# Editing a minibinder against SigL

The target is the ECF RNA polymerase sigma factor SigL from Devosia.

Target sequence: MRTLMLAALDGDAVAYRALLSELTRYLRPWFVRRLTPAHAAHAEDLVQETLLAVHTKRHTYDRTRPFTAWLHAVAHHKFVDHIRRYAIRPTVPLDDDAPIFAPDKATDSADRHDVEVALALVPGRTADLIRQTRLEGATVAEAAALHNMSETAAKVSIHRGLKSLMQKFAGGGK

Starting binder: SIVEQLRILVEEFEKKGLGAPFFKLFRIIMEEVREEVEEDDEEEREEIRNLLEYLESLWRRWRERRRREEE

Every structure and outcome here reflects a computer model's view of the interface, not a laboratory measurement.

## R to H at position 27, E to T at position 36

Problem: With these helix 2 edits, would the binder be predicted to hold the target more firmly?

Solution: No, far less firmly. Originally, binder R27 forms a salt bridge with target D96, while binder E36 hydrogen-bonds to target H159 and pairs with K163. The variant has no reliable placement, perhaps because neither replacement keeps the charge or reach.

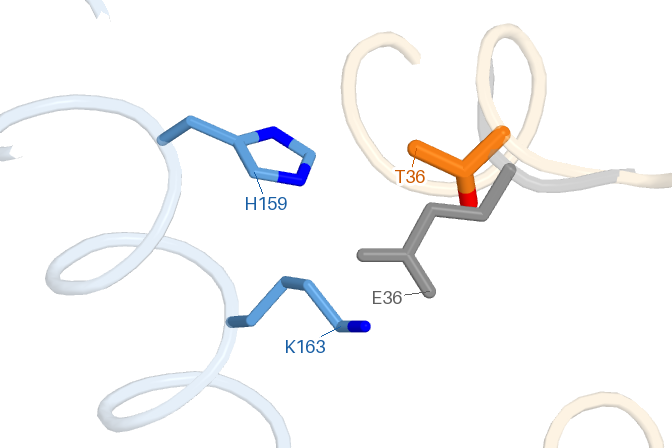
E to T at position 36 beside target H159 and K163, with old side chain gray, new orange and target residues blue. Dashes in these pictures mark polar contacts in a single prediction; a bond that most other predictions lack is treated as absent in the text.

## E to F at position 36, R to L at position 63

Problem: Is predicted binding better after these edits to helices 2 and 3?

Solution: No, it is far worse. Hydrophobic side chains cannot reproduce the salt bridges from binder E36 to target K163 and binder R63 to target D95. That may explain why no convincing complex emerges.

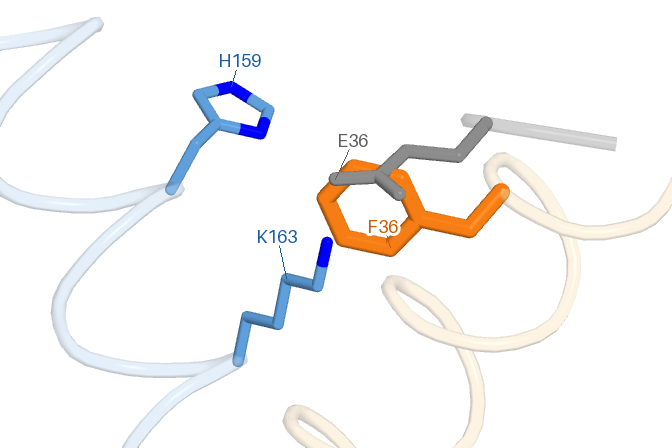
E to F at position 36, with target H159 and K163.

## R to H at position 27, V to Y at position 33

Problem: Is this helix 2 variant predicted to bind less or more avidly than the running best?

Solution: Far less avidly, with no dependable binding position. The binder again gives up R27, partner of target D96, and tyrosine may crowd the spot where V33 rests against target K163 and M166. Either edit could be responsible.

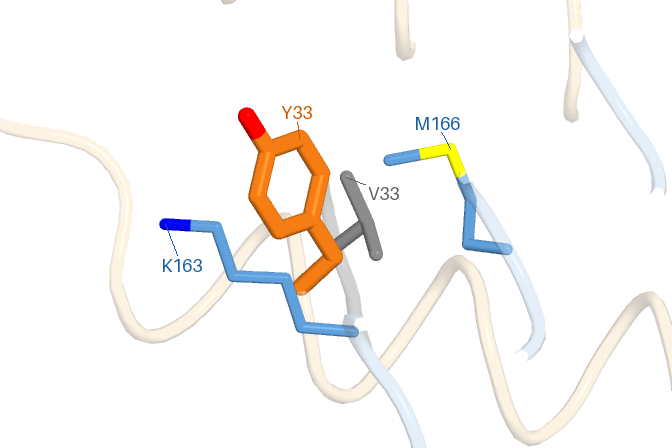
V to Y at position 33, with target K163 and M166.

## F to M at position 22, E to L at position 43

Problem: Would these edits to helices 2 and 3 change predicted binding?

Solution: Yes, it is stronger, and this becomes the running best. Binder F22 touched target D114, whereas flexible M22 also reaches V115 and A118. Binder I29 adds target L165. Position 43 has no consistent target contact before or after, so methionine is the likelier contributor, though neither edit is tested alone.

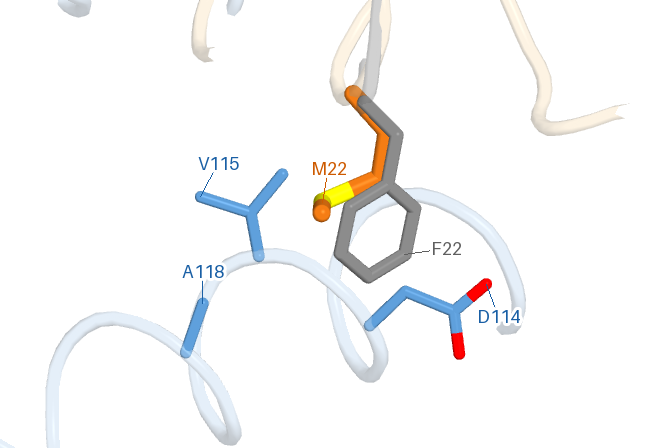
F to M at position 22, with target D114, V115 and A118.

## K to P at position 24, I to W at position 29

Problem: Would these helix 2 edits give a firmer predicted hold?

Solution: No, a far weaker one, and the placement becomes uncertain. Binder K24 hydrogen-bonded to the target's D95 backbone and lay against I100. Binder I29 nestled among target L162, L165, M166 and F169. Proline may distort the helix, and tryptophan may overfill that hydrophobic patch.

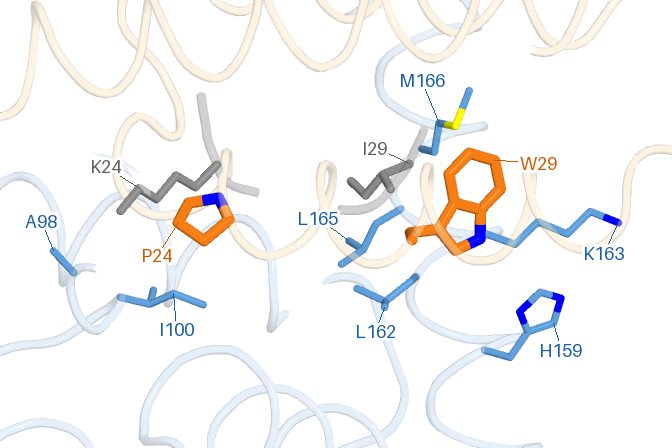
K to P at position 24 and I to W at position 29, with target residues including I100, L162 and M166.

## M to H at position 22, R to L at position 63

Problem: Is modelled binding better after these edits to helices 2 and 3?

Solution: No, it is far worse. Binder H22 only grazes target D114 and A118 and misses V115, suggesting that a polar ring fits poorly here. Binder L63 loses arginine's salt bridge to target D95, and I29 loses touch with target F169.

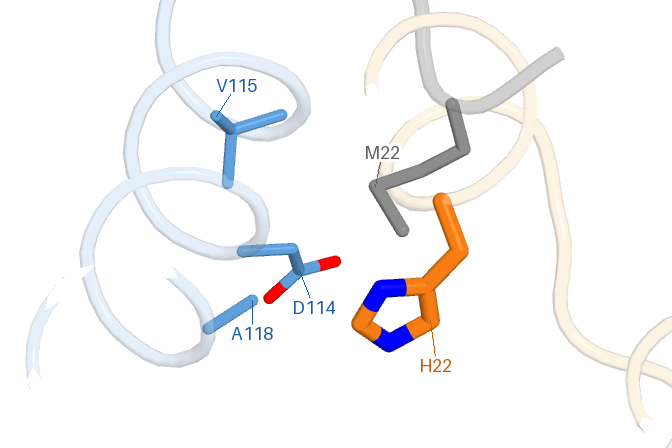
M to H at position 22, with target D114, V115 and A118.

## R to K at position 27, I to F at position 28

Problem: Should we expect this helix 2 variant to bind less or more avidly?

Solution: About equally, so the running best stays. Binder K27 remains positive but merely brushes target D96. Binder F28 keeps isoleucine's contact with target R134 but not L162, and E32 loses its salt bridge to R134. New contacts, binder P21 with target V115 and binder L25 with target L165, may compensate.

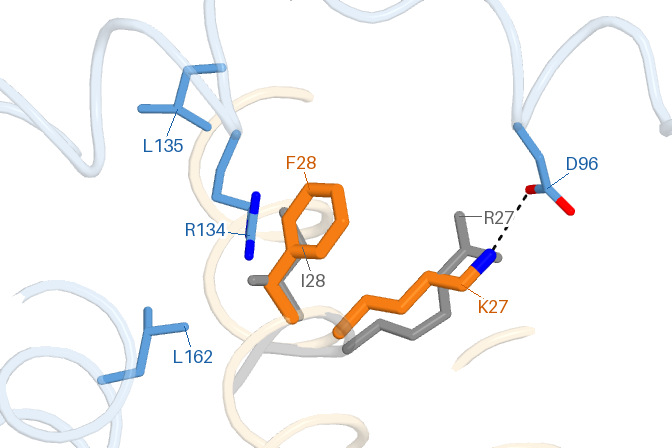
R to K at position 27 and I to F at position 28, with target D96, R134, L135 and L162.

## M to F at position 22, E to V at position 36

Problem: Would these helix 2 edits leave the binder modelled as binding any differently?

Solution: Yes, far more weakly, with no trustworthy arrangement. The starting binder docked with F22, so suspicion falls mainly on V36, which cannot make glutamate's polar bonds to target H159 and K163.

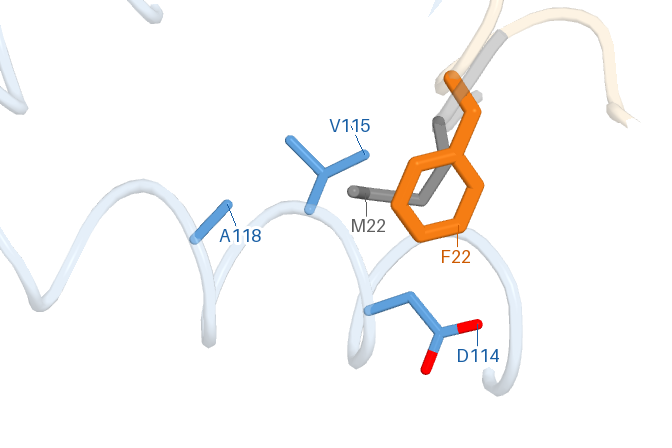
M to F at position 22, with target D114, V115 and A118.

## I to S at position 8, E to K at position 36

Problem: With these edits to helices 1 and 2, would the predicted grip be firmer?

Solution: No, weaker. Binder S8 still touches target A170, as isoleucine did. Binder K36 lies against target H159 but loses the hydrogen bond and the K163 salt bridge. Placing a positive charge near that target lysine plausibly hurts.

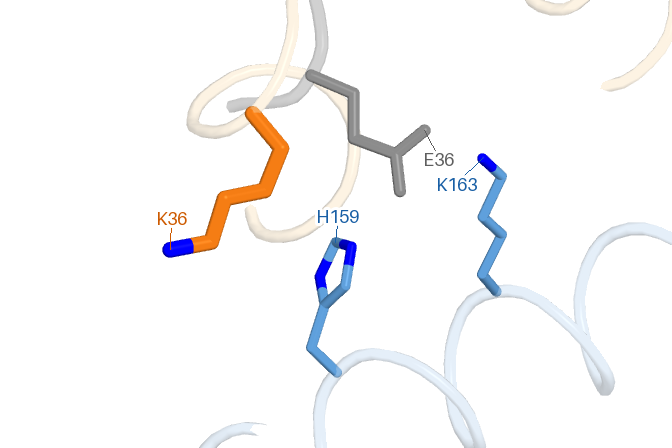
E to K at position 36, with target H159 and K163.

## I to T at position 29, E to G at position 32

Problem: Is binding expected to improve after these helix 2 edits?

Solution: No, it is far worse, and the binder finds no clear resting place. Threonine offers less hydrophobic surface to the target patch around L162 and M166. Glycine removes binder E32's salt bridge to target R134 and hydrogen bond to H159, and may loosen the helix.

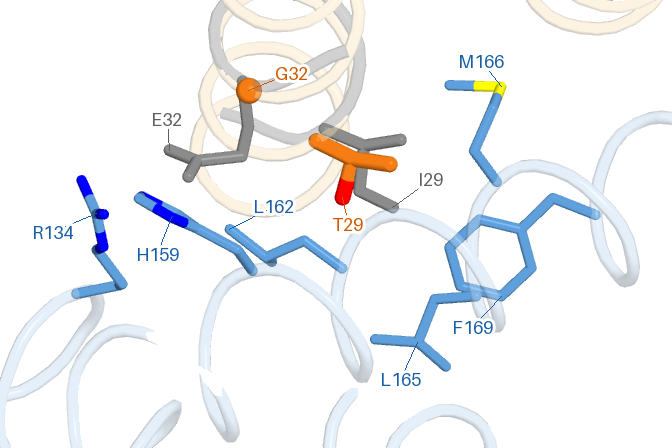
I to T at position 29 and E to G at position 32, with target residues including R134, H159, L162 and M166.

## L to A at position 6, F to S at position 26

Problem: Is this variant, edited in helices 1 and 2, predicted to bind less or more avidly?

Solution: Less avidly. Binder L6 leaned on target M166, which alanine scarcely reaches. Binder F26 met target F169, a contact serine does not sustain. Both edits expose hydrophobic target surface, a likely cost.

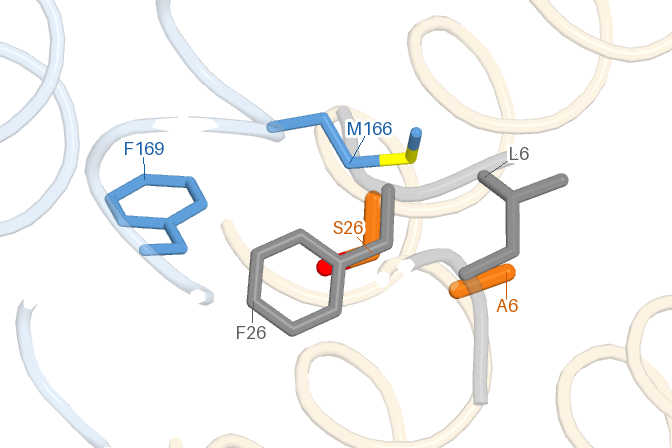
L to A at position 6 and F to S at position 26, with target M166 and F169.

## V to I at position 33, W to H at position 59

Problem: Would these edits to helices 2 and 3 alter predicted binding?

Solution: No, essentially not, and neither is kept. Binder I33 sits against target K163 and M166 just as valine did. Neither residue at binder position 59 makes a lasting target contact in this comparison.

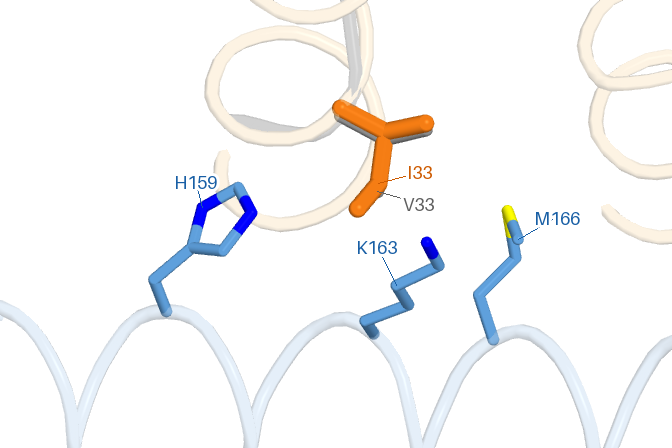
V to I at position 33, with target H159, K163 and M166.

## L to Q at position 9, E to M at position 32

Problem: Would these edits to helices 1 and 2 tighten the modelled hold?

Solution: No, they loosen it. Binder Q9 still meets target F169, but with a polar side chain, and neighbouring I8 loses target A170. Binder M32 touches target H159, L162 and K163 without glutamate's bonds to R134 and H159. Added contact apparently does not offset these losses.

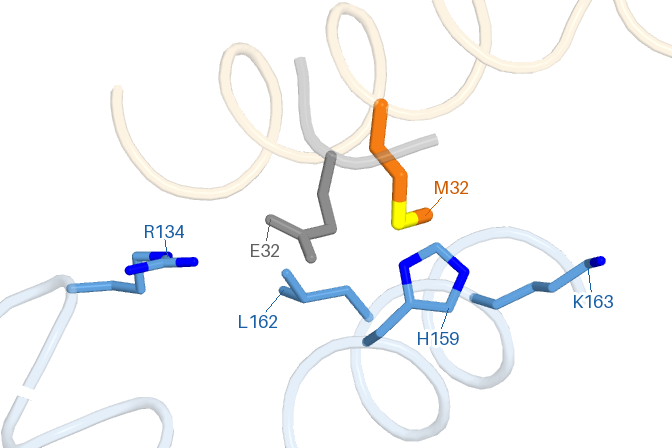
E to M at position 32, with target R134, H159, L162 and K163.

## I to A at position 28, V to M at position 33

Problem: Is predicted binding better after these helix 2 edits?

Solution: Better, yes, and this becomes the running best. Binder A28 still touches target R134 and L162, and M33 still touches target K163 and M166. Binder P21 and L25 gain target V115, and L25 replaces I29 against target L165. The helix may settle more snugly, but neither edit can be credited alone.

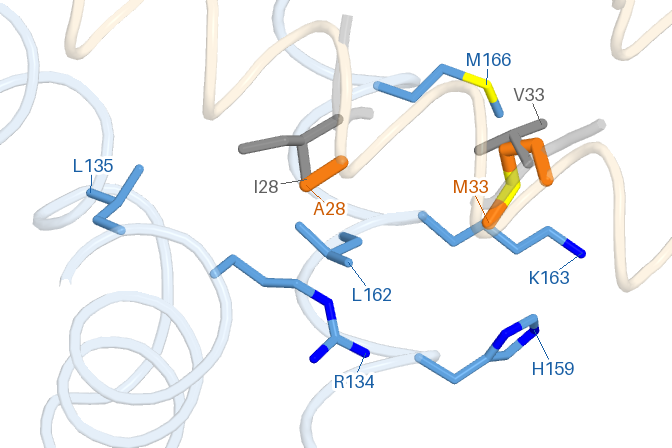
I to A at position 28 and V to M at position 33, with target residues including R134, L162, K163 and M166.

## L to Q at position 9, E to L at position 32

Problem: Is this variant, edited in helices 1 and 2, expected to bind less or more avidly?

Solution: Far less avidly. The binder shifts position, with Q9 keeping target F169 but losing M166, and M22 losing target A118. Binder L32 touches target H159, L162 and K163 but forfeits glutamate's polar bonds, which may help align the helix.

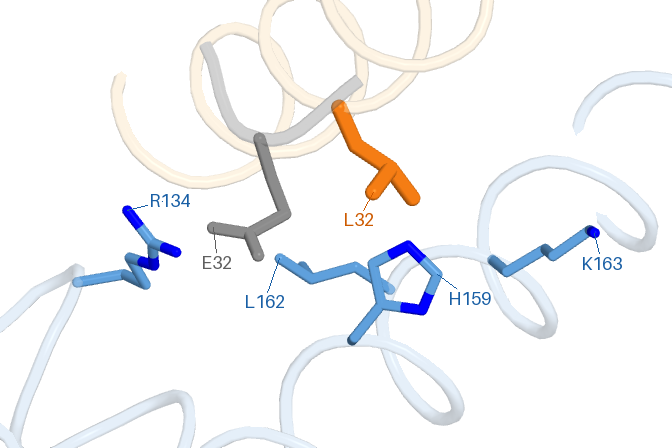
E to L at position 32, with target R134, H159, L162 and K163.

## G to R at position 19, E to Y at position 32

Problem: Would these edits, in a loop and helix 2, change modelled binding?

Solution: Yes, it is far weaker. Binder G19 only skimmed target D111, whereas R19 forms salt bridges with D108 and D111. Binder Y32 keeps the hydrogen bond to target H159 but loses the R134 salt bridge, and binder M33 and E36 no longer nestle against target K163. These losses may outweigh the gains, though replacing glycine could also strain the loop.

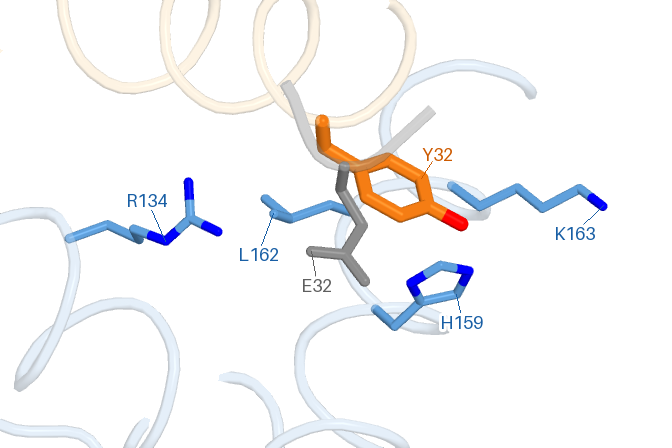
E to Y at position 32, with target R134, H159, L162 and K163.

## What this target wants

The overall best carries F to M at position 22, I to A at position 28, V to M at position 33 and E to L at position 43. It is predicted to bind far better than the start, with a confidently modelled interface.

Final binder: SIVEQLRILVEEFEKKGLGAPMFKLFRAIMEEMREEVEEDDELEREEIRNLLEYLESLWRRWRERRRREEE

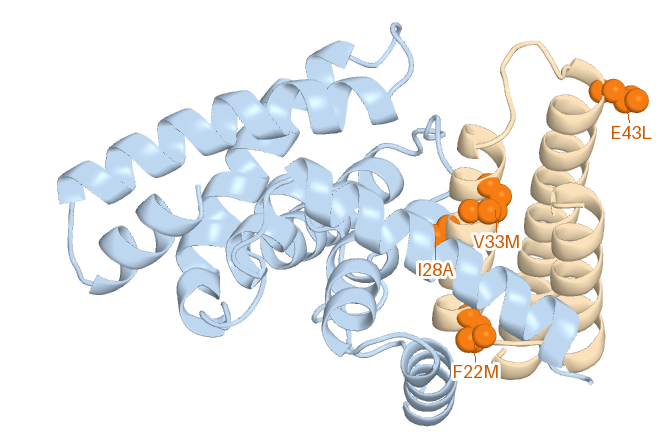
The final complex, with target pale blue, binder pale orange and side chains that differ from the start as orange spheres.

Because edits come in pairs, preferences at single positions are inferences. The predictions favor hydrophobic binder residues L6, L9, L25, F26, I29 and M33 over the target patch formed by L162, L165, M166 and F169. They also favor flexible M22 against target V115 and A118, and small A28 when accompanied by M33.

Around that core, they favor binder glutamates at 32, facing target R134 and H159, and at 36, facing target H159 and K163. Every variant replacing either fares worse. Positive side chains at binder positions 27 and 63 suit target D95 and D96.

The predictions argue against neutralizing or reversing these charges, shrinking or adding polarity to the core, putting large rings at binder positions 29 or 33, and placing proline or glycine within helix 2's contact stretch from position 24 to 32.